Side-chain replacements in a minibinder against a Streptomyces SCP2 protein

The surface covered by the binder lay mainly on helices in the C-terminal part of the target, together with neighbouring strands and loops. The target was an SCP2 sterol-binding domain-containing protein from Streptomyces, possibly one domain of it, and the binder was a 94-residue minibinder. Every structure here was computed, and every statement about binding was inferred from those models rather than measured.

Target sequence: MTSPTAATPSATPPGQVGNLQFLTEEYFRHFAALAEALPRIERANVDVHYAVHQAPGGDIDYSLRIRSGRVARIGLGALKRPNLRISVHYEDLRDLHTGRQHPAAAFMKGVMKVAGDRAALMDLMLVLQTAQYQQLMARLAQETNHG

Starting binder sequence: MSKKELKKELIKFLEKIEKQSGSAKSKKIIKILHYLFVIVAMAPDDDKKVLKIVKKAIKKLEKGDVDVFDEVMDELRKVLKESKDDEYIEFSIN

Modelled complex:
């Protein structure tokens, strides 16, 4: 257990809903609940496999299935035939999630490797650019323990 | 017009617009430039159709036309749907 002496002067004790651990099953369940606010975008249908390297507990695979711009499934586990595969180091993904690193800077540094169908990437970006998605990510960042 | 040259043009434009005030228009342009950069990074080096569409989009954005995004995405989607051989593309600026 890490000492709270340097991190957050107003930290809430563990056991609160707002203390989700990043990229756990509980985190993804909350992600899915918040994602109910996403708008319908009929053309946005994509299966994404995230391969996250060098996480504290080892590499993490998680998947995101988007249907009509909404989250049909998000959770741990790989996909056999994703439209997109995204590889990223854990610390870089965490920095993107917390806002420490801007998406443009991350792409310029090559911190994310994207493979797959280019049209599928465009479909994913239709969802990511919505105000509702930005609000979802902001809420998640506030409720997640980033260590 | 090469992929490298277009990526440099996008970066230069991004740097220019970031120096301006944080207006709603400037924020929208920055968002569009980020997505165009990703699309260019995924394109094969000699994909003239994708690069031409992106170059046209940059010209419209330079004129302040922020409503270009839907048009550009529709054009790119049509071209990219006809290409099925891009299984893996790394995004790196090394």
């Amino acid at each position: 257990m890490t000492s709270p002496t340097a991190a957050t002067p107003s930290a809430t004790p563990p056991g609160q809903v707002g203390n989700l651990q990043f990229l756990t099953e509980e985190y993804f369940r909350h992600f899915a609940a918040l994602a109910e606010a996403l708008p319908r975008i009929e053309r946005a249908n994509v299966d994404v496999h995230y391969a996250v390297h060098q996480a504290p507990g080892g590499d993490i695979d998680y998947s995101l299935r988007i249907r009509s711009g909404r989250v049909a499934r998000i959770g741990l586990g790989a996909l056999k035939r994703p439209n997109l595969r995204i590889s990223v180091h854990y610390e870089d993904l965490r920095d993107l999630h917390t806002g420490r690193q801007h998406p443009a800077a991350a792409f310029m540094k090559g911190v994310m490797k994207v493979a797959g169908d280019r049209a599928a990437l465009m479909d994913l970006m239709l969802v990511l650019q919505t105000a509702q998605y930005q609000q979802l990510m902001a809420r998640l960042a506030q409720e997640t323990n980033h260590g | 017009m090469s992929k490298k040259e277009l990526k440099k043009e996008l970066i230069k434009f991004l740097e220019k617009i970031e120096k301006q005030s944080g207006s709603a228009k400037s924020k929208k342009i920055i968002k569009i430039l980020h997505y165009l950069f990703v699309i260019v990074a995924m394109a094969p080096d000699d994909d003239k159709k994708v690069l031409k569409i992106v170059k046209k989009a940059i010209k419209k954005l330079e004129k302040g036309d922020v409503d270009v995004f839907d048009e550009v995405m529709d054009e790119l989607r049509k071209v990219l749907k006809e290409s099925k051989d891009d299984e893996y593309i790394e995004f790196s600026i090394n």

The starting binder, which could not be placed confidently on the target, served as the first working design. Each trial made replacements in the binder and was compared with the working design, the best one so far.

Trial 1, Lys84Ser, was predicted to boost binding. The binder now took up a defined pose, with this loop serine resting against target Asp117 and hydrogen bonding to the backbone of target Arg118. A short, neutral side chain probably fitted beside that arginine more easily than a long, positive one. Ser84 was kept.

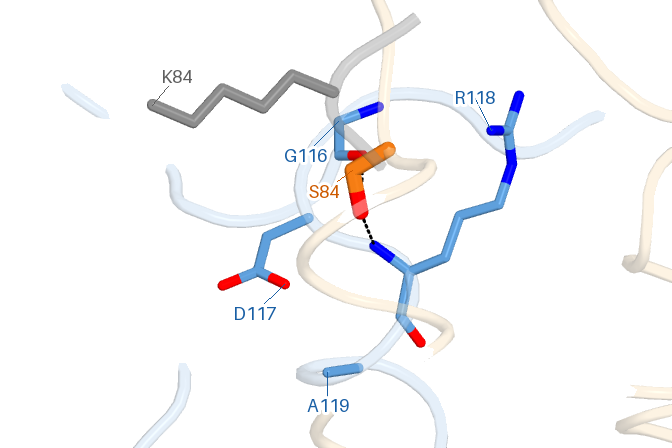
Lys84Ser near target Asp117 and Arg118, with the old binder laid onto the new pose, the old side chain gray, the new one orange and target residues blue. These views use one predicted model apiece and draw its polar contacts as dashes; the discussion ignores those that don't recur across predictions.

Trial 2 combined Lys31Leu, Met42Ile and Ile93Pro, and was predicted to boost binding. In helix 2, Lys31 had only grazed target Gln129, whereas Leu31 lay against target His102. Ile42 retained the methionine's contacts with target Arg118 and Leu121 and added a backbone hydrogen bond to Arg118. Loop position 93, previously without a steady partner, reached target Phe107 and Met108. The pose shifted, bringing binder Ile39 onto target Met125. Broader nonpolar contact may have helped, though no single replacement could be credited. All three were carried forward.

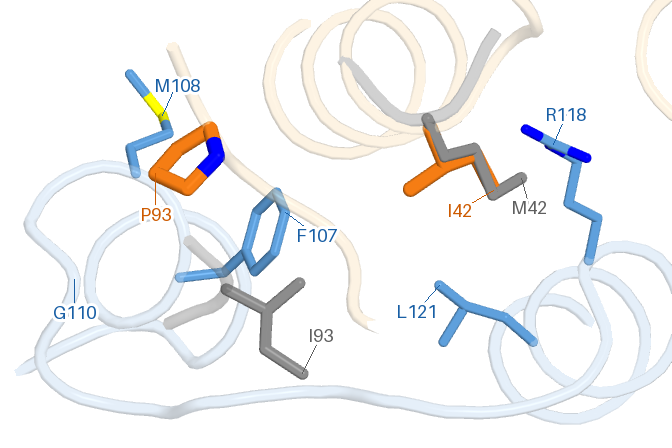
Ile93Pro and Met42Ile with target Phe107, Met108, Arg118 and Leu121, the old binder overlaid on the new pose.

In trial 3, Leu80Met left predicted binding about the same. This helix 4 position still touched target Met122 and now also reached target Arg118, but binder Arg77 lost contact with Met122. Gains and losses may have cancelled, and the working design retained Leu80.

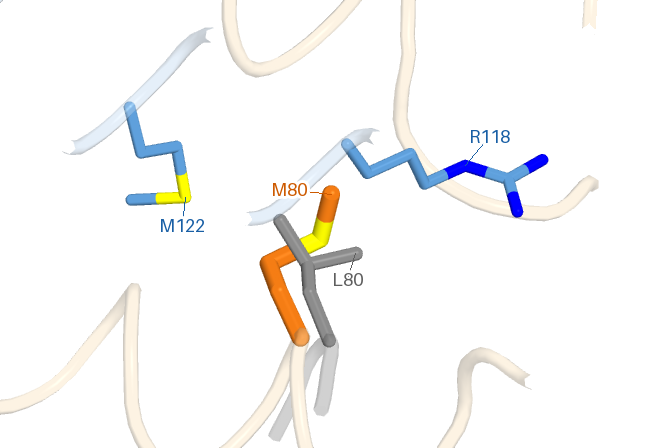
Leu80Met beside target Arg118 and Met122.

Trial 4, Phe91Met, was predicted to diminish binding. From its loop, the phenylalanine had contacted target Phe107, Val114, Ala115, Gly116, Arg118 and Leu121, with a backbone-to-backbone hydrogen bond to Val114. Methionine kept only Phe107, and the pose moved. The broad, rigid ring apparently held the loop against the target strand in a way that a flexible chain could not. Phe91 stayed.

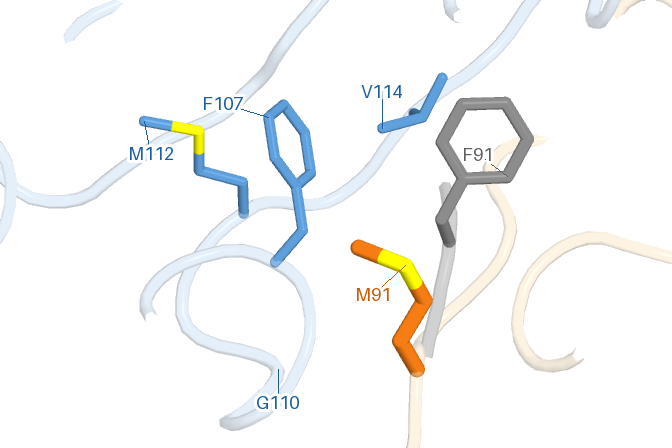
Phe91Met near target Phe107 and Val114, the old binder overlaid on the new pose.

Trial 5 brought Ile39Gln, Leu76Ile and Glu87Lys together, a set predicted to diminish binding. In helix 2, Gln39 kept target Met122 but lost Met125. Position 76 in helix 4 remained on target Met122, and loop position 87 only brushed the target with either charge. Binder Asp47 gained a salt bridge to target Arg118, while binder Ala41 left target Phe107. A polar amide facing two methionines was a plausible cause, but it was not isolated. The set was dropped.

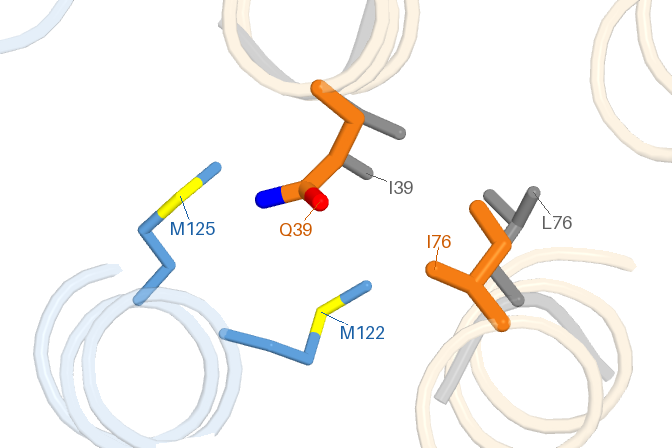
Ile39Gln and Leu76Ile with target Met122 and Met125.

Phe69Tyr, in trial 6, made no appreciable difference to predicted binding. Either ring at this helix 4 position lay against target Gln129, and the added hydroxyl found no new partner. Phe69 was retained.

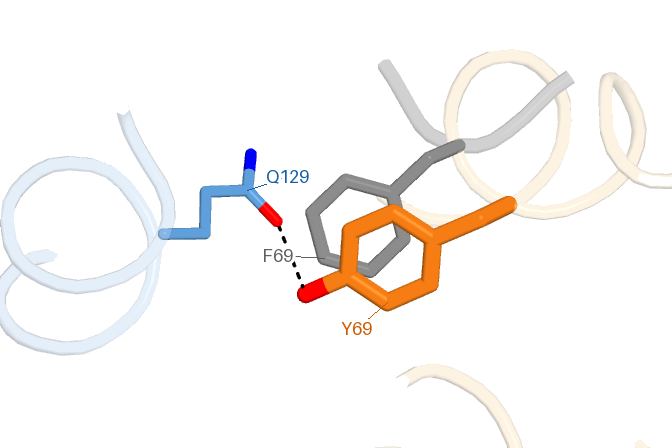
Phe69Tyr beside target Gln129.

Trial 7 tested Leu76Ile alone, and predicted binding was essentially unchanged. Both isomers touched target Met122, and binder Leu80 picked up target Arg118. This suggested that the loss in trial 5 involved one or both of the other replacements. Leu76 stayed.

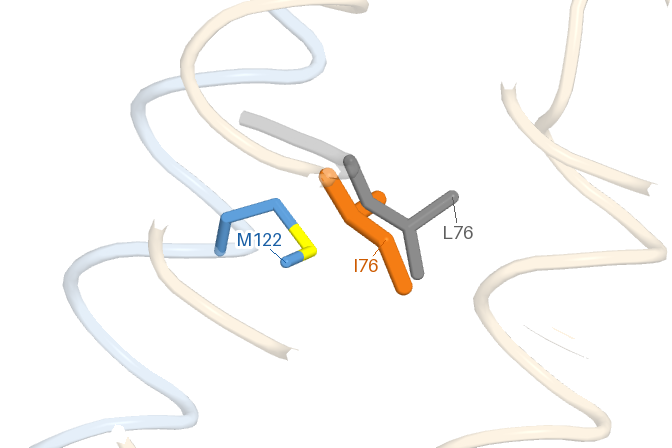
Leu76Ile beside target Met122.

In trial 8, Met73Tyr left predicted binding roughly level. The helix 4 methionine had lain across target Met122, Met125 and Leu126. Tyrosine gave up Met125 but reached target Arg43 and hydrogen bonded to target Asp123. The pose shifted, and binder helix 2 lost contacts with target His102 and Ala105 while gaining others, so the new bond seemed part of an even trade. Met73 was retained.

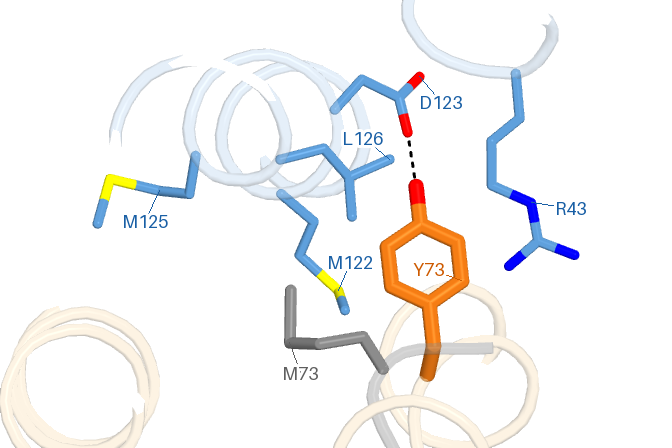
Met73Tyr among target Arg43, Met122, Asp123, Met125 and Leu126.

Trial 9 combined Val38Asn, Pro44Glu and Leu76Phe, and was predicted to diminish binding greatly. Beforehand, Val38 in helix 2 had sat against target Ala104, Phe107 and Met125, loop residue Pro44 against target Arg118, and Leu76 against target Met122. Afterwards no reliable pose remained to inspect. Burying a polar asparagine, loosening the loop or crowding position 76 could each have contributed. None of the three was kept.

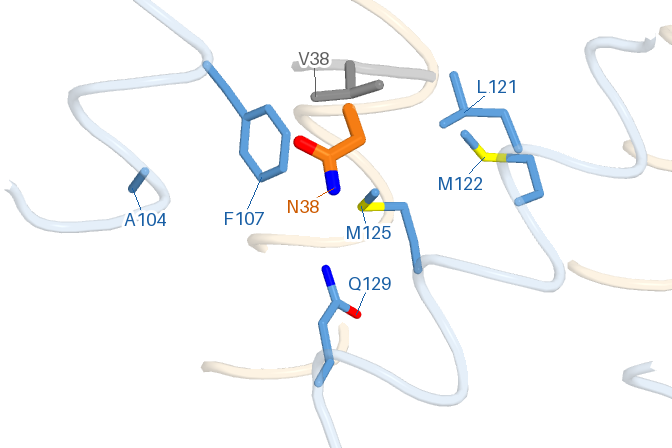
Val38Asn with surrounding target residues, including Ala104, Phe107 and Met125.

Trial 10, Arg77His, was predicted to boost binding. In helix 4, the arginine had touched target Arg43 and Met122 and formed a salt bridge with target Asp123. Histidine kept the first two contacts and made a hydrogen bond to Asp123 instead. Removing a positive charge beside Arg43 may have been worth more than the salt bridge. His77 entered the working design.

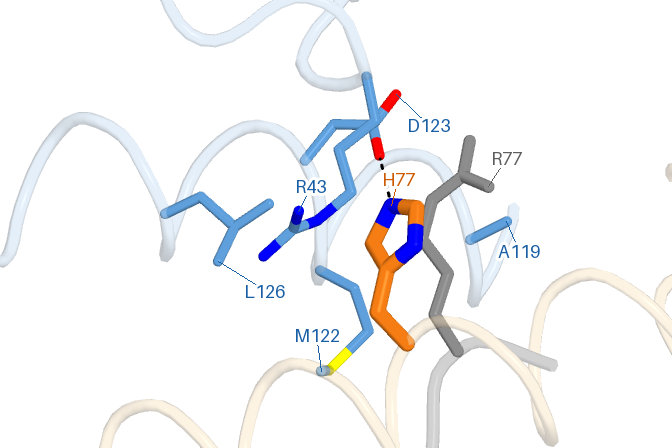
Arg77His among target Arg43, Ala119, Met122, Asp123 and Leu126.

Asp65Glu, Asp74Leu and Leu80Met, made together in trial 11, were predicted to boost binding. Loop position 65 had no steady target contact in either form. In helix 4, Leu74 gave up the aspartate's salt bridge with target Arg43 but still lay against that residue, made a backbone hydrogen bond to it and reached target Leu126. Met80 again spanned target Arg118 and Met122. Since Leu80Met alone had been neutral on an earlier design, Leu74 seemed the likeliest contributor, though it was never tested separately. All three were kept.

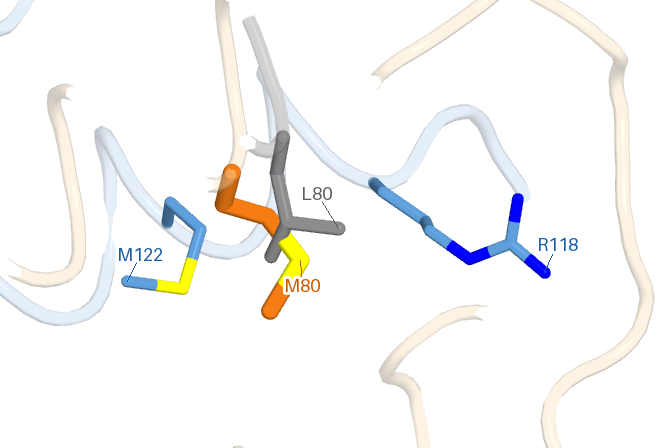
Leu80Met with target Arg118 and Met122.

Trial 12, Lys78Glu, had little effect on predicted binding. Both side chains at this helix 4 position only skimmed target Arg43, probably too loosely for the charge reversal to matter. Lys78 stayed.

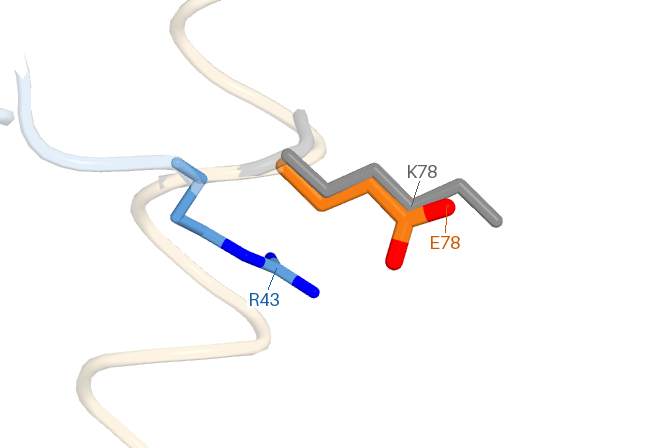
Lys78Glu near target Arg43.

Trial 13 combined Leu31Lys, His77Ala and Ile89Val, and predicted binding held about steady. Lys31 remained on target His102 and hydrogen bonded to target Gln134, which the leucine had simply touched. Ala77 kept target Met122 and Leu126 but lost Arg43 and the bond to Asp123. In the loop, Val89 preserved the backbone hydrogen bond with target Gly116 but lost Arg118. Tolerance of alanine fitted the idea that shedding arginine had mattered most at position 77, although compensation among the replacements was possible. The working design was left as it was.

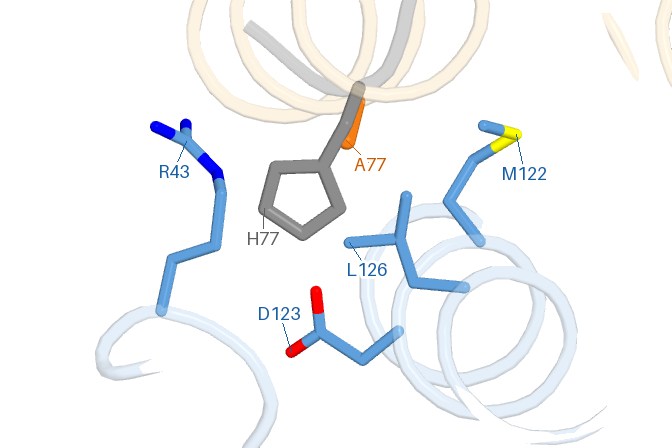
His77Ala with target Arg43, Met122, Asp123 and Leu126.

In trial 14, Ile39Phe was predicted to diminish binding. The ring touched target Met122 and Met125 as isoleucine had, but binder Tyr35, one helical turn away, lost its contact with target Leu128 and its hydrogen bond to that residue's backbone. The extra bulk may have displaced this neighbour. Ile39 was retained.

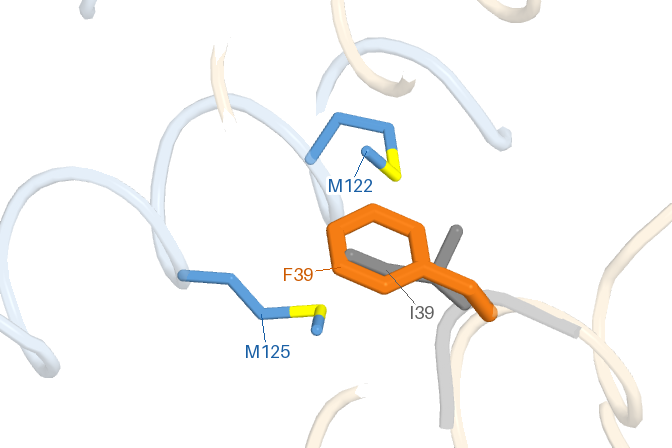
Ile39Phe beside target Met122 and Met125.

Trial 15, Ile39Leu, was predicted to diminish binding. Leucine met the same two target methionines, so the contacts did not explain the result. Taken with the glutamine and phenylalanine variants, it suggested a preference for isoleucine's particular nonpolar, beta-branched shape. The replacement was dropped.

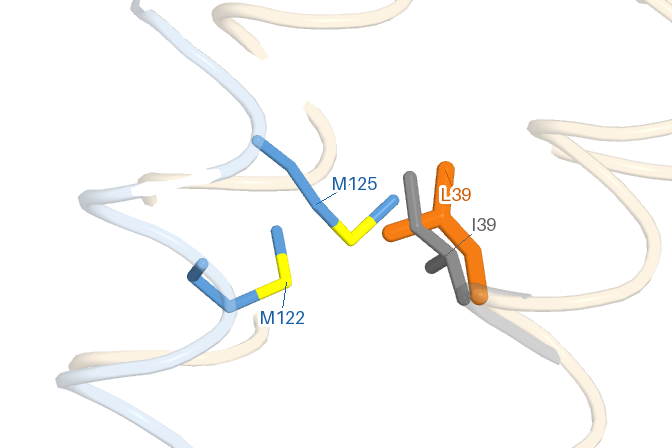
Ile39Leu beside target Met122 and Met125.

The best design overall was the working design from trial 11, carrying Lys31Leu, Met42Ile, Asp65Glu, Asp74Leu, Arg77His, Leu80Met, Lys84Ser and Ile93Pro. Its interface was modelled with confidence, and it was predicted to bind far better than the start.

Final binder sequence: MSKKELKKELIKFLEKIEKQSGSAKSKKIILILHYLFVIVAIAPDDDKKVLKIVKKAIKKLEKGEVDVFDEVMLELHKVMKESSDDEYIEFSPN

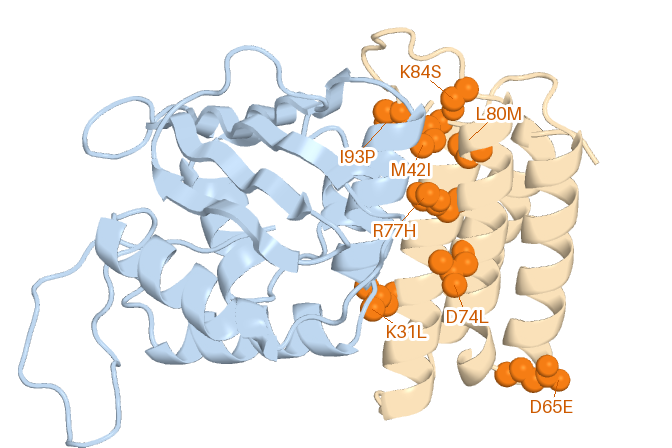
The whole final complex, with the target pale blue, the binder pale orange and side chains that differ from the start as orange spheres.

The predictions favored a binder that covered the target's nonpolar surface with two helices and a loop. On binder helix 2, that meant compact hydrophobic residues: Val38 against target Ala104, Phe107 and Met125, Ile39 against Met122 and Met125, and Ile42 against Leu121. Beside them, binder Tyr35 supplied a ring and hydrogen bonds to target His102 and Leu128. On helix 4, nonpolar Met73, Leu74 and Met80 together covered target Met122, Met125 and Leu126, while position 77 did better with histidine than arginine next to target Arg43.

In the binder's C-terminal loop, the models favored aromatic Phe91, backbone hydrogen bonds from positions 89 and 91 to target Gly116 and Val114, and Pro93 against target Phe107 and Met108. A small polar residue at binder position 84 helped establish a pose, though it was not among the final contacts. The changes tried singly at binder positions 69, 73, 76 and 78 offered no predicted gain. The predictions argued against removing the ring at 91 or altering the isoleucine at 39 and, less certainly because those replacements came in groups, against polar side chains at 38 and 39.